# Mutating a nanobody against a Tctex-type dynein light chain

The target, a Tctex-type dynein light chain from Amoebozoa: MSTEIDQPFVVEEILTIIKEAVEISLQNTVYQHKQVPQWTQSIIDHSLKKISELNNKSYKYIVNCLIFQKTGAGFHTASSCLWDSANDGSCSYRWENKSMHCIISVFGCKI

The starting nanobody: DVQLQASGGGSVQAGGSLRLSCVASQNIFENAAAGWYRQVPGSQRERVALIVFRTPLYAGSVEGRFTISRDNAKNSIYLQMNNLKPEDSAVYYCRAIDGRSYWGQGTQVTVSS

Structure prediction before any mutation:
């Protein structure tokens, strides 16, 4: 039986995935409060589906997706991880249009 | 290269139903985002419905009236359009997205009052 190659957490591959996920779900949209739940769910589902195709079975992933309306109010978010910095990783992508922001973050932990 | 073939358009009176089909030349829909867009002359194509893995997205104007579905065994996606209105009249295009976009030929939907 062939041994599967354990792929590390590669920021560029994950970033490409989450950029595509956001663009598919939010292209040409305007903020609509009733639509946001389905938009966040579709972005998360797409991201997890494509990340699972990276054949990276020794990792567990967390995907967080924020969508919020541009109102002129300030917004700040932060994260900290107590983990193995040599093997674990994360990346984020910020997207926006005229009416809203979207921030998607992926955290990968090797187990 | 993947080819998409849309069909099922036609003329119907307001309140009627139509079912659009889109068949792919290869097995693409299982691992792609896929859906339906529509265009009236002089306007940009607008998204009508998209299925992203297990999550359907609908334009607000069609939610509750249209249902997107996928049949991987037939390499097809469908759009069930119920309670059609004159403003639903357009050329409908199917699309698959897997790193790049594939578009079908349009099928005309005409809804008369």
């Amino acid at each position: 039986m062939s041994t599967e190659i354990d792929q590390p957490f590669v920021v560029e591959e994950i970033l490409t995935i989450i950029k595509e996920a956001v663009e598919i779900s939010l292209q040409n949209t305007v903020y609509q409060h009733k639509q946001v739940p389905q938009w966040t769910q579709s972005i998360i589902d797409h991201s997890l589906k494509k990340i699972s195709e990276l054949n990276n079975k020794s990792y567990k992933y967390i995907v967080n997706c924020l969508i919020f309306q541009k109102t002129g109010a300030g917004f700040h978010t932060a994260s900290s991880c107590l983990w193995d910095s040599a093997n674990d990783g994360s990346c984020s992508y910020r997207w926006e249009n005229k009416s809203m922001h979207c921030i998607i973050s992926v955290f990968g932990c090797k187990i | 290269d993947v080819q998409l073939q849309a069909s099922g358009g036609g003329s119907v009176q307001a309140g009627g139903s139509l079912r659009l089909s889109c068949v792919a030349s290869q097995n693409i829909f299982e691992n792609a985002a896929a859906g339906w867009y529509r265009q009236v002359p002089g306007s940009q194509r607008e998204r009508v419905a998209l299925i992203v893995f297990r999550t359907p997205l609908y334009a607000g104007s069609v939610e509750g009236r249209f249902t997107i579905s996928r049949d991987n065994a037939k390499n097809s996606i469908y759009l069930q359009m119920n309670n059609l209105k004159p403003e639903d009249s357009a050329v409908y295009y199917c699309r698959a997205i897997d790193g790049r976009s594939y578009w079908g030929q349009g099928t005309q939907v005409t809804v008369s009052s």

The site is mostly helical, taking in target residues between Glu20 and Glu53. Each chain is numbered sequentially, without an antibody scheme. All structures and binding effects here are computed estimates, untested by experiment. Each candidate is made from the best design so far, the incumbent, and compared with it.

## Asn31 to Phe and Leu50 to Tyr

The binder's Asn31, in CDR1, hydrogen-bonds to target Lys49 and, through its backbone, to Lys50, while Leu50 in CDR2 rests against target Ile24. What happens when both become aromatic?

The pair is predicted to impair binding severely, leaving no reliable pose. Lost side-chain hydrogen bonding or crowding near Ile24 could be responsible, but the mutations cannot be judged separately.

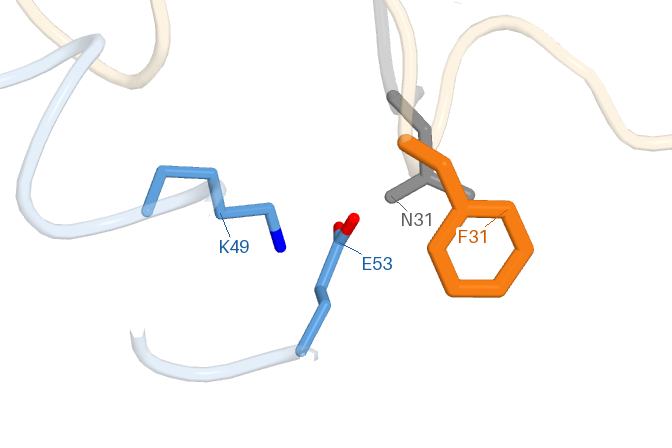
Asn31 to Phe near target Lys49 and Glu53, with the old side chain gray, the new one orange and target residues blue. Here and below, any dashes link polar atoms that lie close in one sampled model; only those that persist from model to model count as bonds in the text.

## Val52 to Leu and Leu57 to Gly

In CDR2, Val52 lies against target Ser42 and His46, and Leu57 covers Ser25, Gln38, Trp39 and Ser42. How does enlarging one and removing the other's side chain play out?

Predicted binding is far weaker, and the nanobody cannot be placed with confidence. Glycine probably leaves the Trp39 patch bare, though Leu52 may contribute.

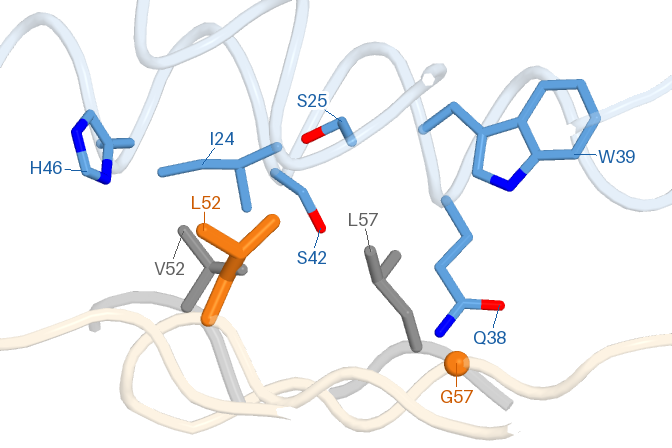
Val52 to Leu and Leu57 to Gly, with target Trp39, Ser42 and His46.

## Pro56 to Ile

Pro56 in CDR2 only grazes target Gln38. Does replacing it matter?

Isoleucine is predicted to improve binding, and this candidate becomes the incumbent. Ile56 is just as peripheral, but the binder's Arg54 gains a salt bridge to Asp45 and its Ile97 reaches Glu20, while Tyr58 loses its backbone hydrogen bond to Gln38. Removing proline's constraint may let the loop settle differently.

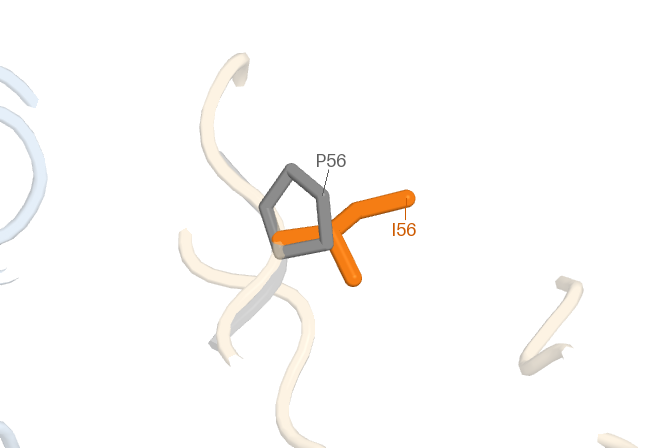
Pro56 to Ile, with no target residue close enough to draw.

## Ala33 to Trp and Gly99 to Pro

Ala33 in CDR1 starts out against target Ile24, and Gly99 in CDR3 makes a backbone hydrogen bond to Glu20. What do a large ring and a rigid backbone bring?

Together they are predicted to impair binding greatly, and no convincing complex emerges. Tryptophan may not fit, and proline lacks a backbone NH to offer Glu20. Either could explain the result.

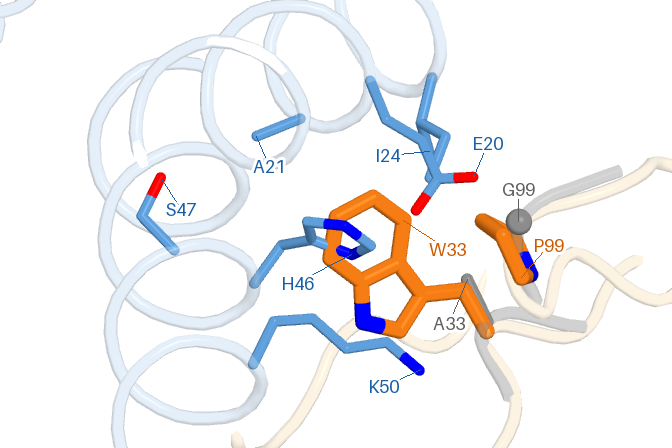
Ala33 to Trp and Gly99 to Pro, laid onto the earlier design's pose near target Glu20, Ile24 and His46.

## Ala34 to Val and Leu57 to Pro

Ala34 in CDR1 has no lasting target contact, whereas Leu57 now sits on target Gln38, Trp39 and Ser42. How does this candidate compare?

It is predicted to impair binding. Val34 stays uninvolved, and Pro57 retains only Gln38. The binder also loses Asn31's backbone bond to Lys50 and Ala33's contact with Ile24. Proline's short reach is a plausible cause, although Val34 is not tested alone.

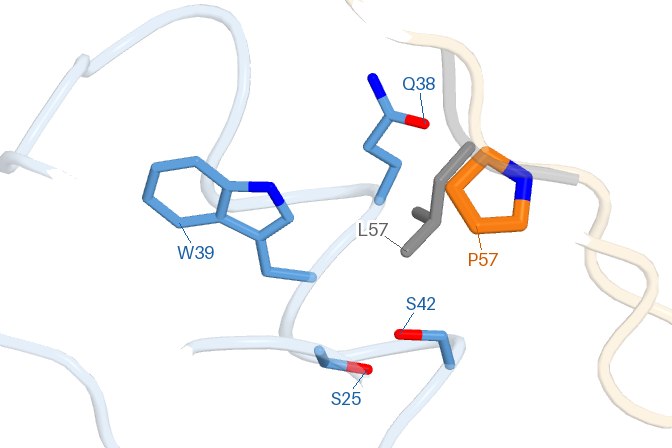
Leu57 to Pro beside target Ser25, Gln38, Trp39 and Ser42.

## Arg54 to Lys and Thr55 to Gly

These CDR2 residues share target Asp45: Arg54 leans on it and forms a salt bridge, while Thr55 hydrogen-bonds to it and touches Gln41 and Ser42. What follows from swapping both?

Modeled binding drops sharply, with no dependable pose. Lysine keeps the charge but not arginine's hydrogen-bonding geometry, and glycine has no hydroxyl, so the pair probably loosens the hold on Asp45.

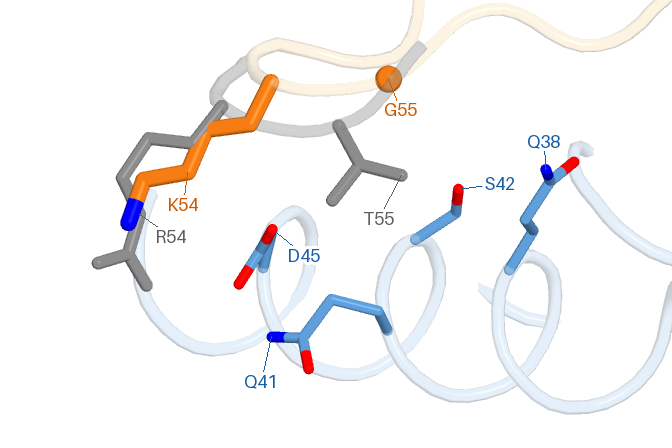
Arg54 to Lys and Thr55 to Gly, with target Gln41, Ser42 and Asp45.

## Ile56 to Ser and Leu57 to Gly

Ile56 brushes target Gln38, and neighboring Leu57 rests on Gln38, Trp39 and Ser42. What is the effect of shrinking both?

A large loss of binding is predicted, and the pose is uncertain. Gly57 is common to this and an earlier candidate with the same outcome, which suggests, without isolating it, that the missing leucine matters.

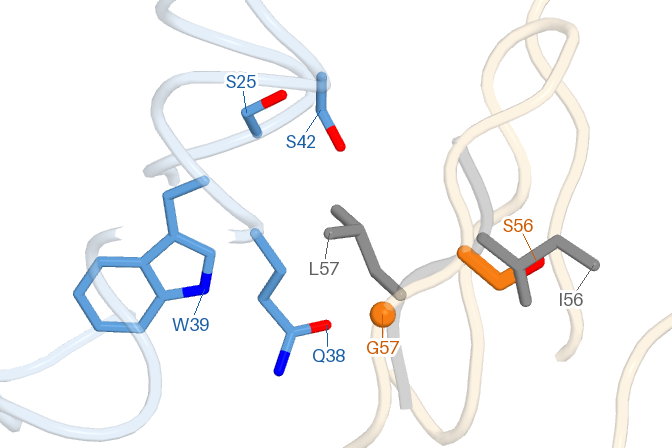
Ile56 to Ser and Leu57 to Gly near target Gln38, Trp39 and Ser42.

## Tyr58 to Pro

Tyr58 in CDR2 makes only glancing contact with target Gln35 and Gln38. How does proline fare here?

It is predicted to impair binding heavily. Pro58 still skims Gln38, so the contacts explain little. Proline may distort the backbone that positions Leu57.

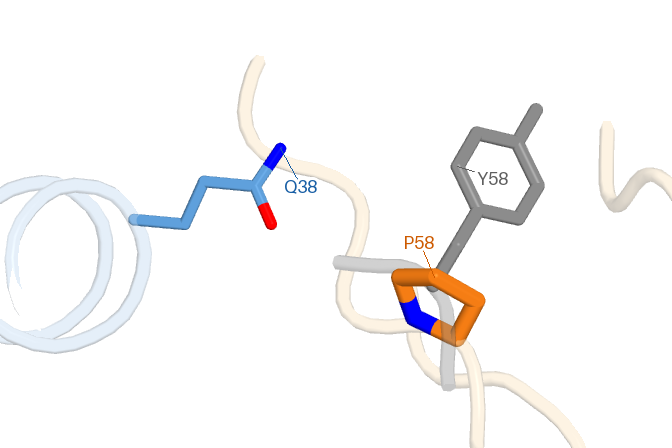
Tyr58 to Pro beside target Gln38.

## Ile97 to Gly

Ile97 in CDR3 nestles against target Glu20 and Ile24. How much does its side chain count?

Removing it is predicted to impair binding severely, and no trustworthy pose remains. Isoleucine likely provides needed hydrophobic cover for Ile24, and glycine may also loosen the loop.

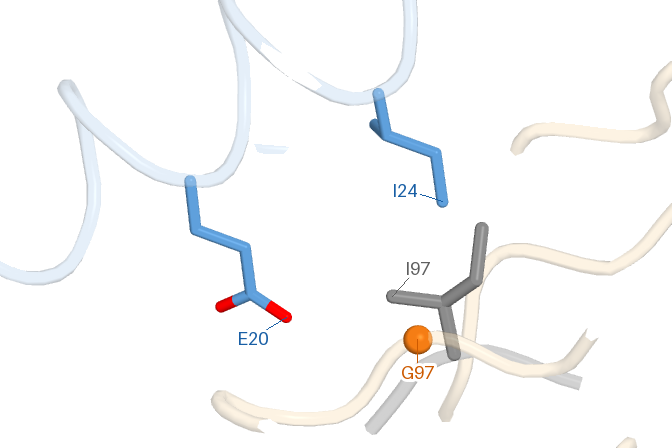
Ile97 to Gly, with target Glu20 and Ile24.

## Gly99 to Arg

Gly99 meets target Glu20 through a backbone hydrogen bond. What does a positive side chain do near this acid?

Predicted binding is essentially unchanged, so the incumbent stays. Arg99 keeps the backbone bond without adding a salt bridge, suggesting that the main chain does the work here.

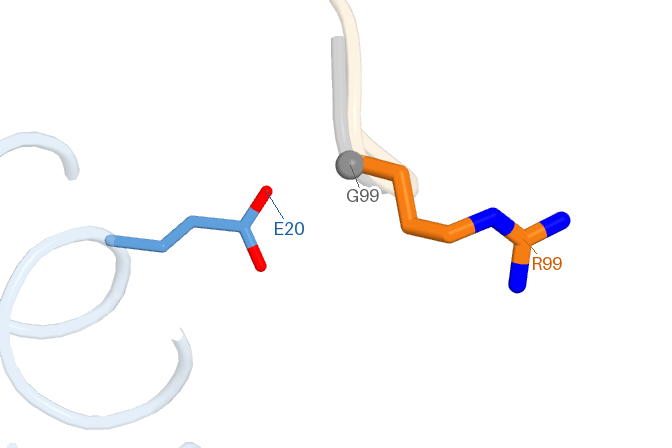
Gly99 to Arg next to target Glu20.

## Val52 to Asn

The binder's Val52 presses against target Ser42 and His46. How does a polar residue of similar size compare?

The two come out about even in predicted binding, and valine is kept. Asn52 hydrogen-bonds to His46 and to Ser42's side chain and backbone, and still lies against His46. Those bonds may only repay the cost of taking an amide out of water.

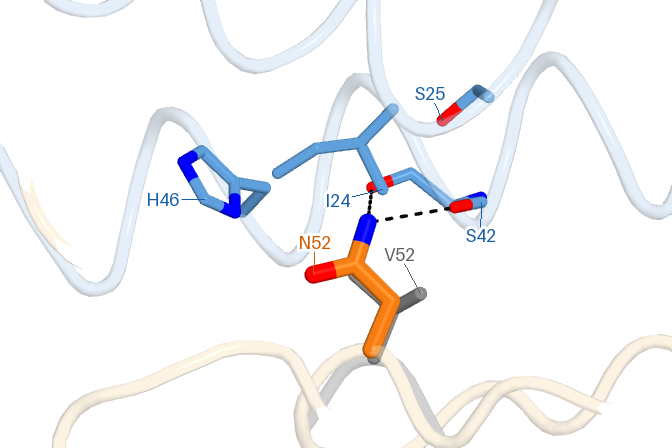
Val52 to Asn, with target Ser42 and His46.

## Asn31 to Arg

In the incumbent, Asn31 makes a backbone hydrogen bond to target Lys50. What does arginine change?

It is predicted to leave binding much as it is and is not adopted. Arg31 preserves that bond, which probably depends little on the side chain.

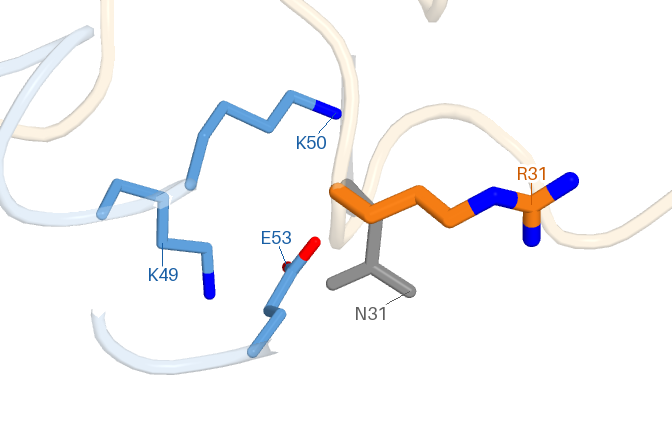
Asn31 to Arg near target Lys49, Lys50 and Glu53.

## Leu57 to Pro

Leu57 spans target Gln38, Trp39 and Ser42. What does proline do with Ala34 left in place?

On its own, it is predicted to impair binding greatly, giving no credible pose. Proline probably cannot cover this patch and may bend the backbone. Why the loss is milder alongside Val34 is unclear.

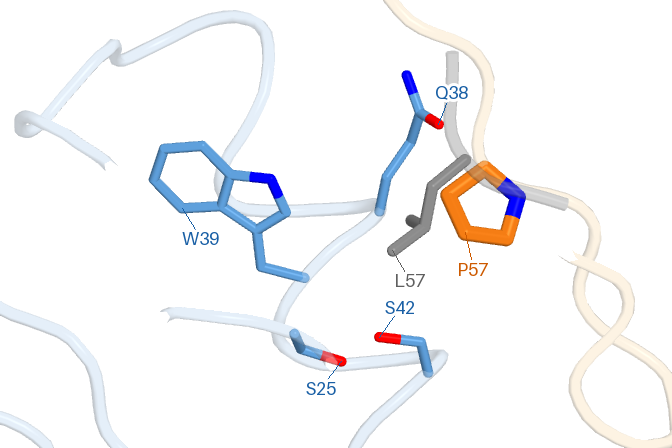
Leu57 to Pro, with target Ser25, Gln38, Trp39 and Ser42.

## Leu57 to Met and Tyr58 to Phe

Leu57 lies on target Gln38, Trp39 and Ser42, while Tyr58 skirts Gln35 and Gln38. What comes of a more flexible chain and a ring without its hydroxyl?

The pair is predicted to improve binding, and both mutations enter the incumbent. Met57 covers the same residues, and Phe58 restores the backbone hydrogen bond to Gln38. The segment may sit more snugly, but neither mutation can take sole credit.

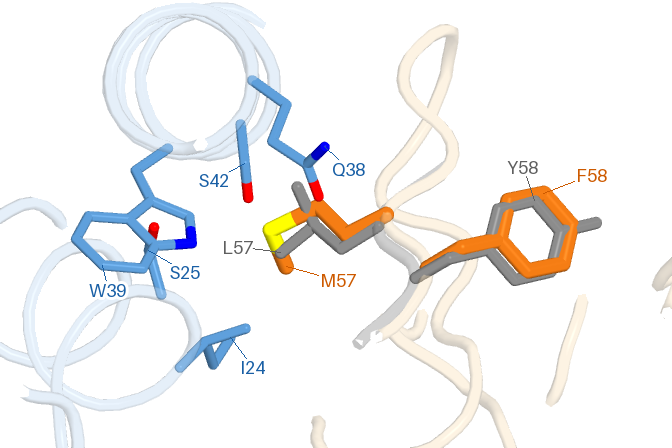
Leu57 to Met and Tyr58 to Phe beside target Gln38, Trp39 and Ser42.

## Phe53 to Tyr

Phe53 in CDR2 rests on target Asp45 and Lys49. What does adding a hydroxyl do?

This mutation is predicted to improve binding and is carried forward. Tyr53 touches the same residues, and the binder's Asp98 now lies near the like-charged target Glu53. These contacts do not explain the gain, though a hydroxyl may suit the charged surroundings.

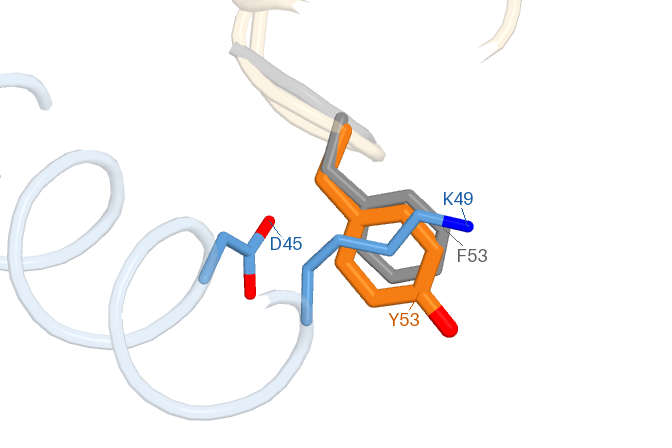
Phe53 to Tyr, with target Asp45 and Lys49.

## Met57 to Ile

Met57 now stretches across target Ser25, Gln38, Trp39 and Ser42. How does a branched hydrophobic residue compare?

Isoleucine is predicted to impair binding, so methionine stays. Ile57 keeps only Trp39 and Ser42, and Phe58 loses its backbone bond to Gln38. Branching close to the backbone probably limits its reach.

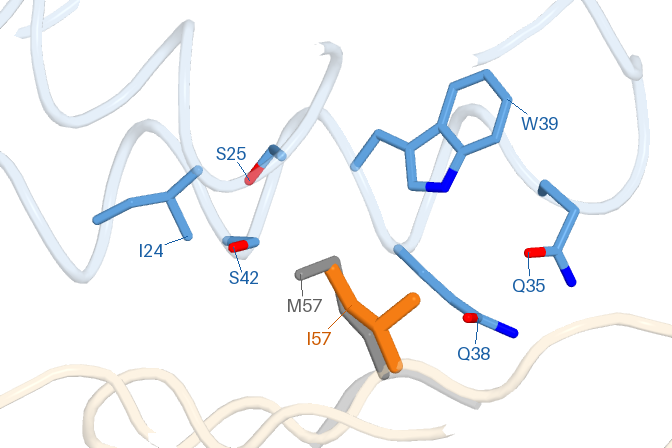
Met57 to Ile near target Ser25, Gln38, Trp39 and Ser42.

## What this target wants from a binder

The best design overall carries Phe53 to Tyr, Pro56 to Ile, Leu57 to Met and Tyr58 to Phe: DVQLQASGGGSVQAGGSLRLSCVASQNIFENAAAGWYRQVPGSQRERVALIVYRTIMFAGSVEGRFTISRDNAKNSIYLQMNNLKPEDSAVYYCRAIDGRSYWGQGTQVTVSS

It is predicted to bind far better than the start, with moderate confidence in the modeled interface.

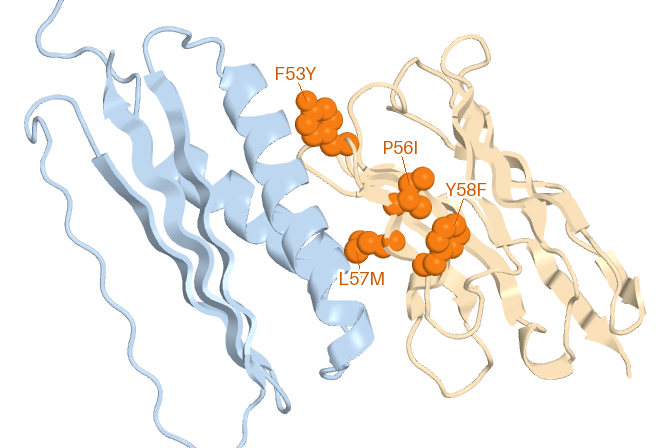
The final complex, with the target pale blue, the binder pale orange and side chains that differ from the start as orange spheres.

The predictions favor a binder that relies on CDR2. Position 57 suits a long hydrophobic side chain, methionine or leucine, over target Trp39, with Phe58 beside it bonding to Gln38 through the backbone. Arg54 and Thr55 supply charge and hydrogen bonding for target Asp45. Tyrosine is preferred at 53, against Lys49, and isoleucine over proline at 56.

In CDR3, the predictions favor keeping the hydrophobic Ile97 on target Ile24. The binder's Asp98 pairs with Lys50, and its framework Arg47 bonds to the backbone of Ile24 and Ser25, though neither is varied here. Asparagine at 52 and arginine at 31 or 99 are tolerated without predicted gain.

The models argue against proline at 57 or 58, isoleucine at 57 and glycine at 97. Glycine at 55 or 57, proline at 99 and aromatic rings at 31, 33 or 50 also warrant caution, although that evidence comes only from paired mutations.